# Shaping a minibinder against a Chloroflexota methyltransferase

A tryptophan in a loop is the landmark of this site, a largely hydrophobic surface on a class I SAM-dependent methyltransferase from Chloroflexota. The starting design, a 90-residue minibinder, meets it with its first two helices. All structures and outcomes here are a model's predictions, plausible but never measured.

Target sequence, possibly one domain of the protein: MNFAHFFRYVQDAPWYAHFLMPVLEALRPLPPNAHVLDVGTGAGKLIELGQAAYPGLRWTGADVDEVMLAEARQRLSLHRVPLHHLQEDGRLPFEDGAFDVVTFCSVLFLLPDPEPLLQEARRVLRPEGRLITLTPTGNGRLTFTVLRQIGWHPHNWTFFLWRTMTAGNGRAWAQKNTLPTFAQQTRAAYSQQHGFQGLAVIEVIDWVAKSSLQTSRAYA

Starting binder: MSEEEWEKLAEELQELVEEIVENNEFILAMIFLDKASGILYYPNGLEKLIEFIEGIDKPEQQEFKKKMLKLVEKYGDKVLEAREKAKKLQ

Predicted structure:
Amino acid sequence: MNFAHFFRYVQDAPWYAHFLMPVLEALRPLPPNAHVLDVGTGAGKLIELGQAAYPGLRWTGADVDEVMLAEARQRLSLHRVPLHHLQEDGRLPFEDGAFDVVTFCSVLFLLPDPEPLLQEARRVLRPEGRLITLTPTGNGRLTFTVLRQIGWHPHNWTFFLWRTMTAGNGRAWAQKNTLPTFAQQTRAAYSQQHGFQGLAVIEVIDWVAKSSLQTSRAYA
Amino acid sequence: MSEEEWEKLAEELQELVEEIVENNEFILAMIFLDKASGILYYPNGLEKLIEFIEGIDKPEQQEFKKKMLKLVEKYGDKVLEAREKAKKLQ
Repeated sequence: MNFAHFFRYVQDAPWYAHFLMPVLEALRPLPPNAHVLDVGTGAGKLIELGQAAYPGLRWTGADVDEVMLAEARQRLSLHRVPLHHLQEDGRLPFEDGAFDVVTFCSVLFLLPDPEPLLQEARRVLRPEGRLITLTPTGNGRLTFTVLRQIGWHPHNWTFFLWRTMTAGNGRAWAQKNTLPTFAQQTRAAYSQQHGFQGLAVIEVIDWVAKSSLQTSRAYA
Repeated sequence: MSEEEWEKLAEELQELVEEIVENNEFILAMIFLDKASGILYYPNGLEKLIEFIEGIDKPEQQEFKKKMLKLVEKYGDKVLEAREKAKKLQ
């Protein structure tokens, strides 16, 4: 059993939709006919949920793992979603400004150096685009509310392993301040919130929201 | 089982799974979790879980076996009772 096989089963578990839900919420407000790139789309679960929630959105998925993309093609077979195989070189095979939104769900926190992929995400985003990331926190309590959201379905055993396998990287990610720093360097608005009862953090970089940003200045 | 008891079970289960995975026993953790989830869905789920745990014979896994048995001793009958109460309310 390798990570690719495990993460394929994770996306089929009923609890995984609750983990992904905050990303769908962060897509609002949407431009008309917005085009979303899901980098690291895996078996395509976010795209499936996104098309159900927002029928007018256009989606493109990309992943380095051909086994995951084969699963995504099956899951999305009736939706005609373009799916692209990525090289492991941090490059995205798309034109400048091609997308309104780029999503990274459980991707950046696993990379030793996410900066090349972030620069590529900025490049393929329109100038007034949005970056959305979802990262497991490695924190949060297993409250009864959480347990009811994950449910008692036999496939939900994947939740405990997934949390175990991601917790260290999730806590390390929180301490790196990668996205706040990137937003500052690219003069964008940054926000974060916790979802999934504190088990997930959603970070948004919004190049459109810059006109509404108020920056306090320290005066000498 | 109260909401607090369910939360304690989940936290103790998570802690044991983390320990097993940290000791490179990923397959053991997968099978244990699969069998544990069966208590709520299969008539003989608790018996099957106990059978799996008691069948753990590898020397390097005996500490995990002991901890699994302690979890079953603490929560097993309570989970089964909670399932039976839920059936009567349906």

Each step makes several swaps in the parent sequence, the best design so far. Residues belong to the binder unless marked as the target's.

## The ends of the site

Glu3 and Glu7 in helix 1 rest on target Phe144, Glu7 also forms a salt bridge with target Arg141, and Leu13 meets target Phe160. Is Glu3→Leu/Glu7→Tyr/Leu13→Ile expected to keep, gain or lose binding?

It is likely to lose a great deal, and no reliable pose emerges. Losing Glu7's salt bridge and its hydrogen bond to the target backbone may contribute.

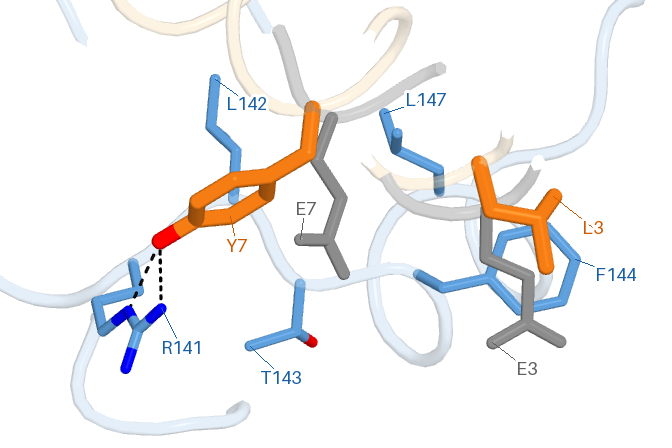
Glu7→Tyr and Glu3→Leu near target Arg141 and Phe144, with old side chains gray, new ones orange and target residues blue. Dashes in these pictures mark polar contacts in a single prediction; the text counts only contacts that most of the models share.

Glu3 touches target Phe144, while Leu40 in helix 2 lies against the landmark, target Trp152. Does Glu3→Tyr/Leu40→Lys sacrifice binding strength?

Yes, predicted strength falls. Both new side chains keep the old partners, so the contacts do not explain the loss.

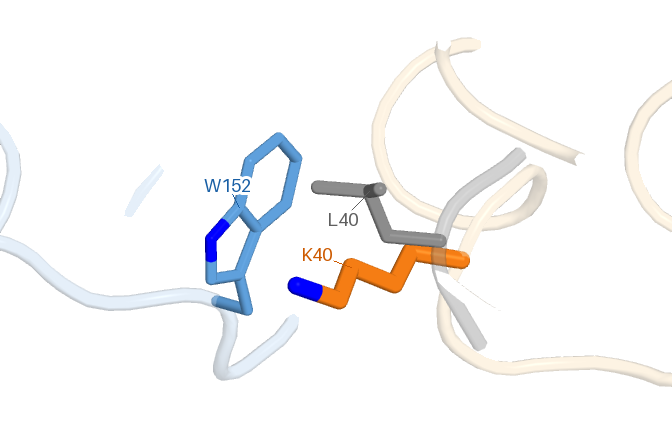
Leu40→Lys beside target Trp152.

Glu7 pairs with target Arg141, Ala10 nestles against target Leu142 and Leu147, and Leu33 meets target Phe160 and Leu161. Does Glu7→Val/Ala10→Phe/Leu33→Arg affect binding?

It seems to: modelled binding weakens sharply, with no dependable placement. Phenylalanine may crowd position 10, arginine brings charge to an oily patch, and valine cannot form the salt bridge.

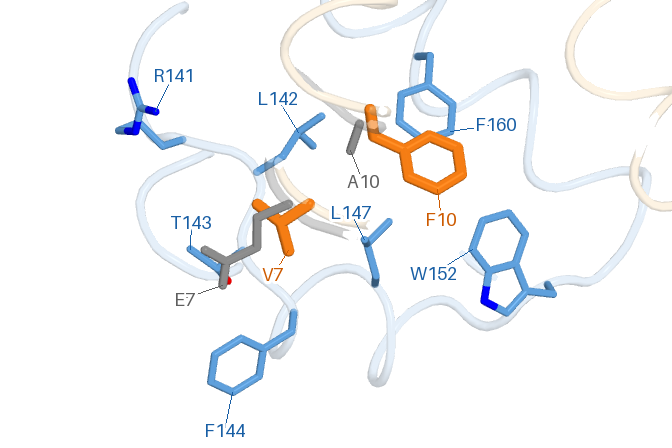
Glu7→Val and Ala10→Phe near target Arg141, Leu142 and Leu147.

Tyr41 in helix 2 hydrogen-bonds to the backbone of target Trp152 and His153 and touches target Pro154. Ala82 in helix 4 and the terminal Gln90 have no steady partners. How does Tyr41→Val/Ala82→Ile/Gln90→Glu compare with the parent sequence?

It has higher predicted affinity and becomes the parent sequence. Val41 keeps only target Pro154, Ile82 grazes target Trp152, and Glu90 stays free. Elsewhere, Gln14 gains a hydrogen bond to target Arg163 and Val17 reaches target Phe160, so the benefit may come from helix 1 settling differently.

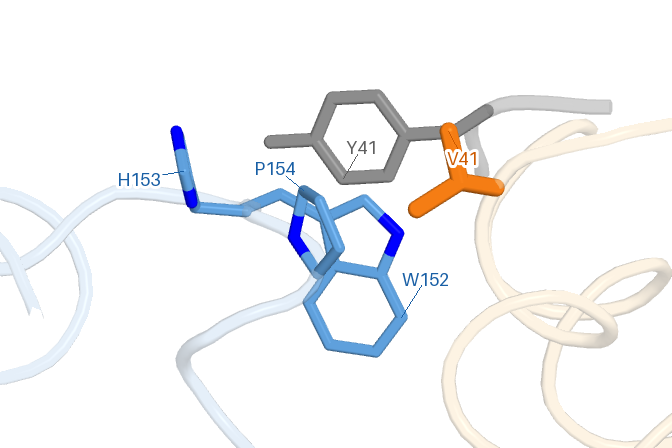
Tyr41→Val beside target Trp152, His153 and Pro154.

## The middle of the interface

Glu11 leans on target Leu142, and Met30 in helix 2 spans target His5, Phe6, Tyr9 and Leu161. Suppose Glu11→Asp/Met30→Leu is introduced: what happens to binding?

It is expected to weaken. Asp11 only brushes its partner, and Leu30 keeps just target Phe6 and Leu161. Both replacements may lack the necessary reach.

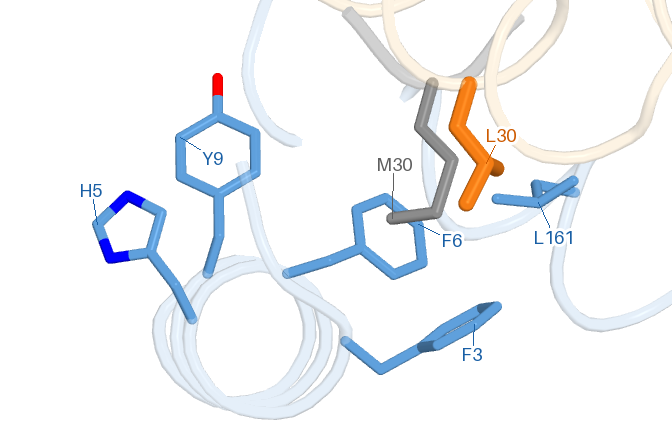
Met30→Leu among target His5, Phe6, Tyr9 and Leu161.

Ala10 sits against target Leu142, Leu147 and Phe160. Gln14 hydrogen-bonds to target Arg163, Thr164 and the Phe160 backbone, and Glu18 touches target Thr164. With Ala10→His/Gln14→Arg/Glu18→Leu, does the binder become less sticky?

Yes, it is predicted to be far less sticky, and its pose is uncertain. Histidine may be too large here, and arginine would bring positive charge close to target Arg163.

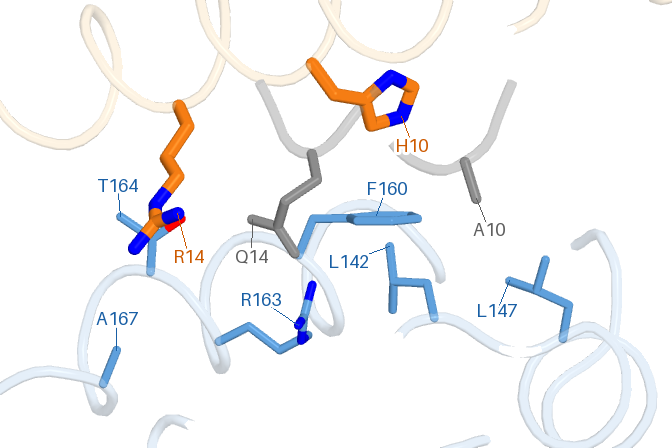
Gln14→Arg and Ala10→His, laid onto the earlier pose, near target Leu142, Phe160 and Arg163.

Val21 rests on target Thr164, Ile31 has no steady partner, and Leu40 now skims target Trp152. Should Val21→Ile/Ile31→Leu/Leu40→Ala keep, gain or lose binding?

A large loss is predicted. Ile21 meets target Leu161 instead, Leu31 and Ala40 make no lasting contact, and Val41 leaves target Pro154. The binder may have shifted, though these modest changes hardly explain so large a drop.

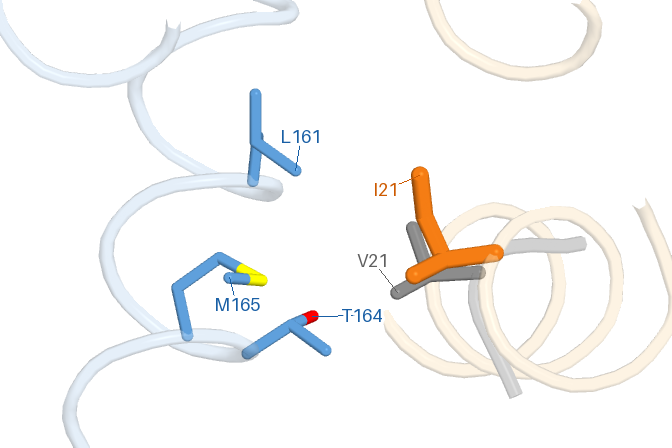
Val21→Ile near target Leu161, Thr164 and Met165.

Val21, Ile27 and Ala86 touch target Thr164, His5 and Trp152, respectively. Does Val21→Phe/Ile27→His/Ala86→Tyr cost binding strength?

Yes, computed strength drops. Phe21 adds target Met165 and Tyr86 hydrogen-bonds to target Trp152, while His27 merely grazes target Met1. However, Val17 loses target Phe160, and Met30 loses target Tyr9 and Leu161. The new contacts perhaps displace better packing.

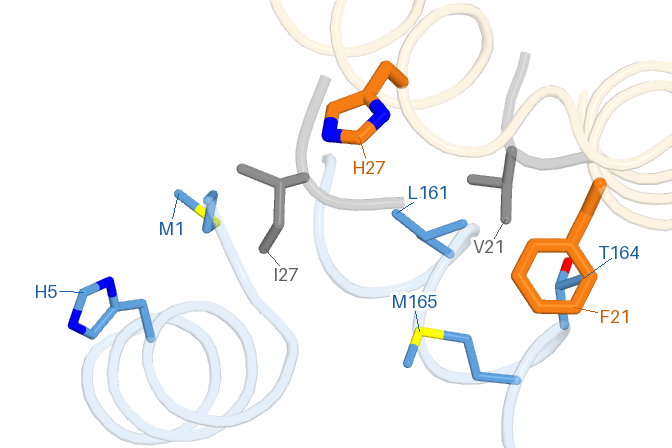
Val21→Phe and Ile27→His near target Met1, His5, Thr164 and Met165.

## Along helices 1 and 2

Ala10 faces target Leu142, Leu147 and Phe160, Asp34 lies on target Trp157, and Val41 on target Pro154. Does Ala10→Gly/Asp34→Ile/Val41→Ser alter binding?

Apparently so: predicted binding improves, and this becomes the parent sequence. Gly10 and Ser41 touch the target only lightly, while Ile34 settles against target Met1, Phe6 and Tyr9. Trp6 gains target Leu147 and Arg148, and Leu9 gains target Trp152. Glycine may let helix 1 approach more closely, and isoleucine plausibly suits this nonpolar face better than aspartate.

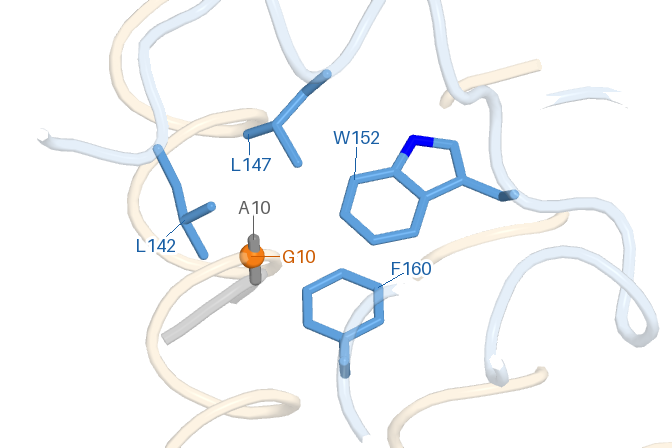
Ala10→Gly among target Leu142, Leu147, Trp152 and Phe160.

Trp6 now covers target Phe144, Leu147, Arg148 and Trp152. Glu7 holds target Arg141 and the Phe144 backbone, and Ile82 meets target Trp157. How does the affinity of Trp6→Phe/Glu7→Ile/Ile82→Gln compare with that of the parent sequence?

It falls far short in the prediction. Phe6 shifts toward target Leu142 and Thr143, Ile7 offers packing without polar bonds, and Gln82 moves to target Phe144. This suggests a binder that has slipped into a poorer position.

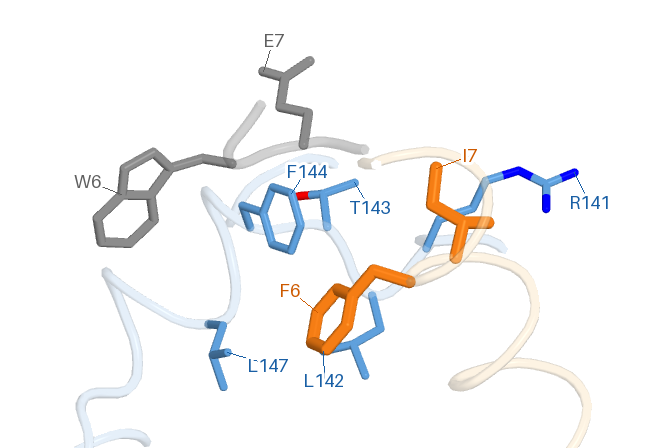
Trp6→Phe and Glu7→Ile near target Arg141, Phe144 and Leu147, with the old binder laid onto the new pose.

Gln14 hydrogen-bonds to target Phe160, Arg163 and Thr164, Glu18 touches that threonine, and Phe26 meets target Phe3 and Met165. If Gln14→Arg/Glu18→Trp/Phe26→Leu is introduced, what happens?

Binding is expected to weaken greatly, and the model finds no convincing pose. Both variants carrying Arg14 fare this way, which casts suspicion on it without isolating it.

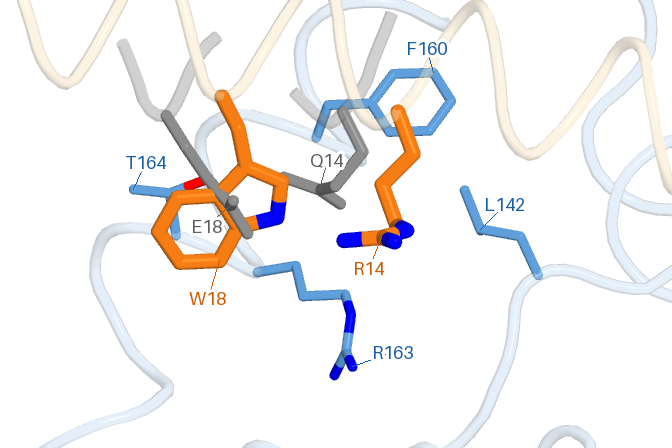
Gln14→Arg and Glu18→Trp near target Phe160, Arg163 and Thr164.

In helix 2, Leu33 contacts target Leu161, and Gly38 scarcely reaches target Pro154. Does Leu33→Ile/Gly38→Tyr make the binder less sticky?

No, it is modelled as stickier and becomes the parent sequence. Ile33 keeps the same partner. Tyr38 hydrogen-bonds to target Tyr9 and lies against target His153, Pro154 and His155. A ring filling unused space is a plausible explanation, although neither swap is tested alone.

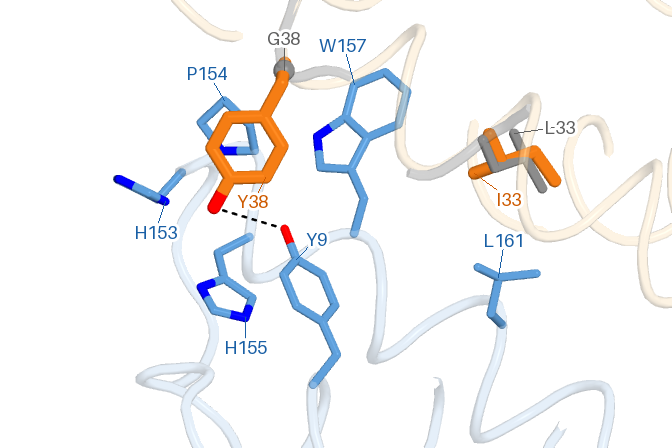
Gly38→Tyr and Leu33→Ile near target Tyr9, His153, Pro154, His155 and Leu161.

## Polar contacts and the rim

Glu3 rests on target Phe144, and Gln14 still hydrogen-bonds to target Phe160, Arg163 and Thr164. Is Glu3→Asn/Gln14→Glu likely to keep, gain or lose binding?

The prediction is a loss. Asn3 keeps its partner, while Glu14 trades those hydrogen bonds for a salt bridge with target Arg163. Unlike glutamine, charged glutamate cannot donate a hydrogen bond to a backbone carbonyl, which may outweigh the attraction.

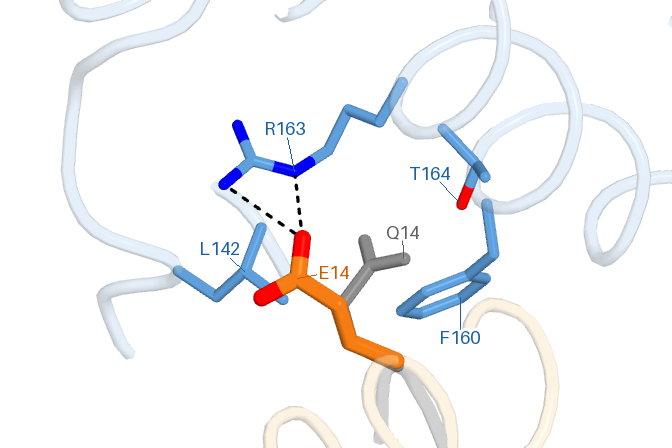
Gln14→Glu among target Leu142, Phe160, Arg163 and Thr164.

Phe26 touches only target Met165, and Phe64 in helix 4 has no steady target contact. Does Phe26→Lys/Phe64→Met sacrifice strength?

No, predicted strength is about the same, and the parent sequence stays. Met64 remains off the interface, and Lys26 still meets target Met165, perhaps through the hydrocarbon part of its side chain.

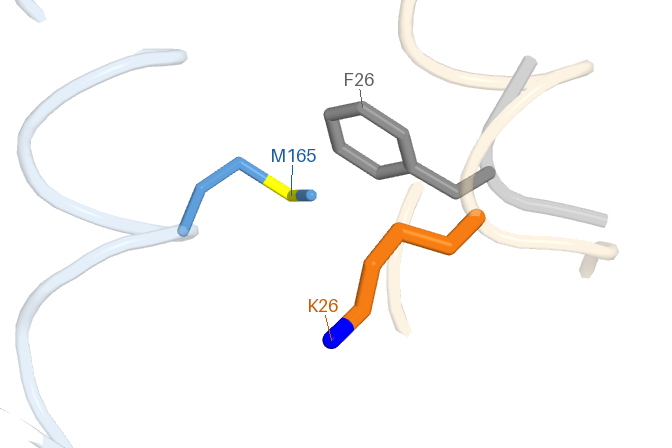
Phe26→Lys beside target Met165.

Glu7 now lacks its salt bridge but still touches target Thr143 and hydrogen-bonds to the backbone of target Phe144. Leu9 meets target Trp152, and Ile31 target Met1. Does Glu7→Lys/Leu9→Ala/Ile31→Tyr affect binding?

It appears to: computed binding is much weaker. Ala9 and Tyr31 keep their partners, but Lys7 only brushes target Leu142 and Leu147, and Tyr38 loses target His153 and His155. The missing backbone bond and repulsion from target Arg141 are possible causes.

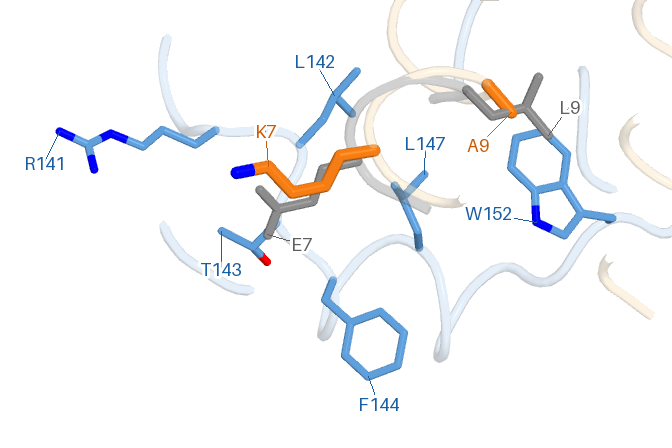
Glu7→Lys and Leu9→Ala near target Arg141, Phe144 and Trp152.

## The whole interface

The best design carries Ala10→Gly/Leu33→Ile/Asp34→Ile/Gly38→Tyr/Tyr41→Ser/Ala82→Ile/Gln90→Glu. It is predicted to bind far better than the starting design, with a confidently modelled interface.

Final binder: MSEEEWEKLGEELQELVEEIVENNEFILAMIFIIKASYILSYPNGLEKLIEFIEGIDKPEQQEFKKKMLKLVEKYGDKVLEIREKAKKLE

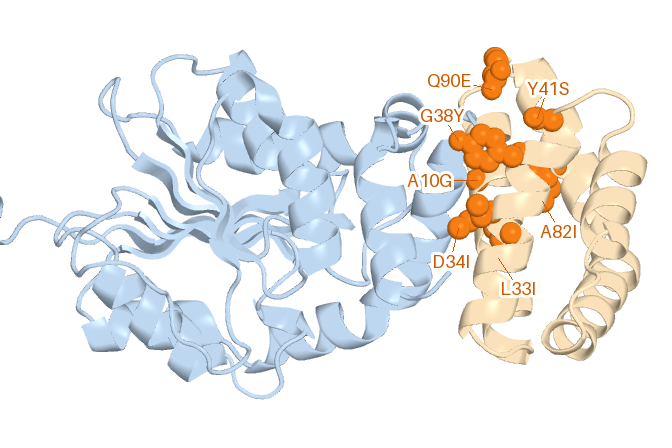
The final complex, with the target pale blue, the binder pale orange and changed side chains as orange spheres.

On helix 1, the predictions favor a broad ring, Trp6, against target Phe144 and Trp152, a hydrogen-bond acceptor, Glu7, at the target backbone, and a neutral amide, Gln14, at target Phe160, Arg163 and Thr164. Position 10 does best when tiny.

On helix 2, they favor flexible Met30 and hydrophobic Ile34 against target Met1 and Phe6, with Tyr38 reaching target Tyr9 and Pro154. Position 41 can be small, and position 26 tolerates lysine. In helix 4, Val79, Ile82, Arg83 and Ala86 add packing around target Trp152 and Trp157.

The predictions discourage replacing Glu7, putting a charge at position 14, or adding bulk at positions 10 and 21. Every variant with such a swap loses ground, though always alongside other swaps, so each caution remains an inference.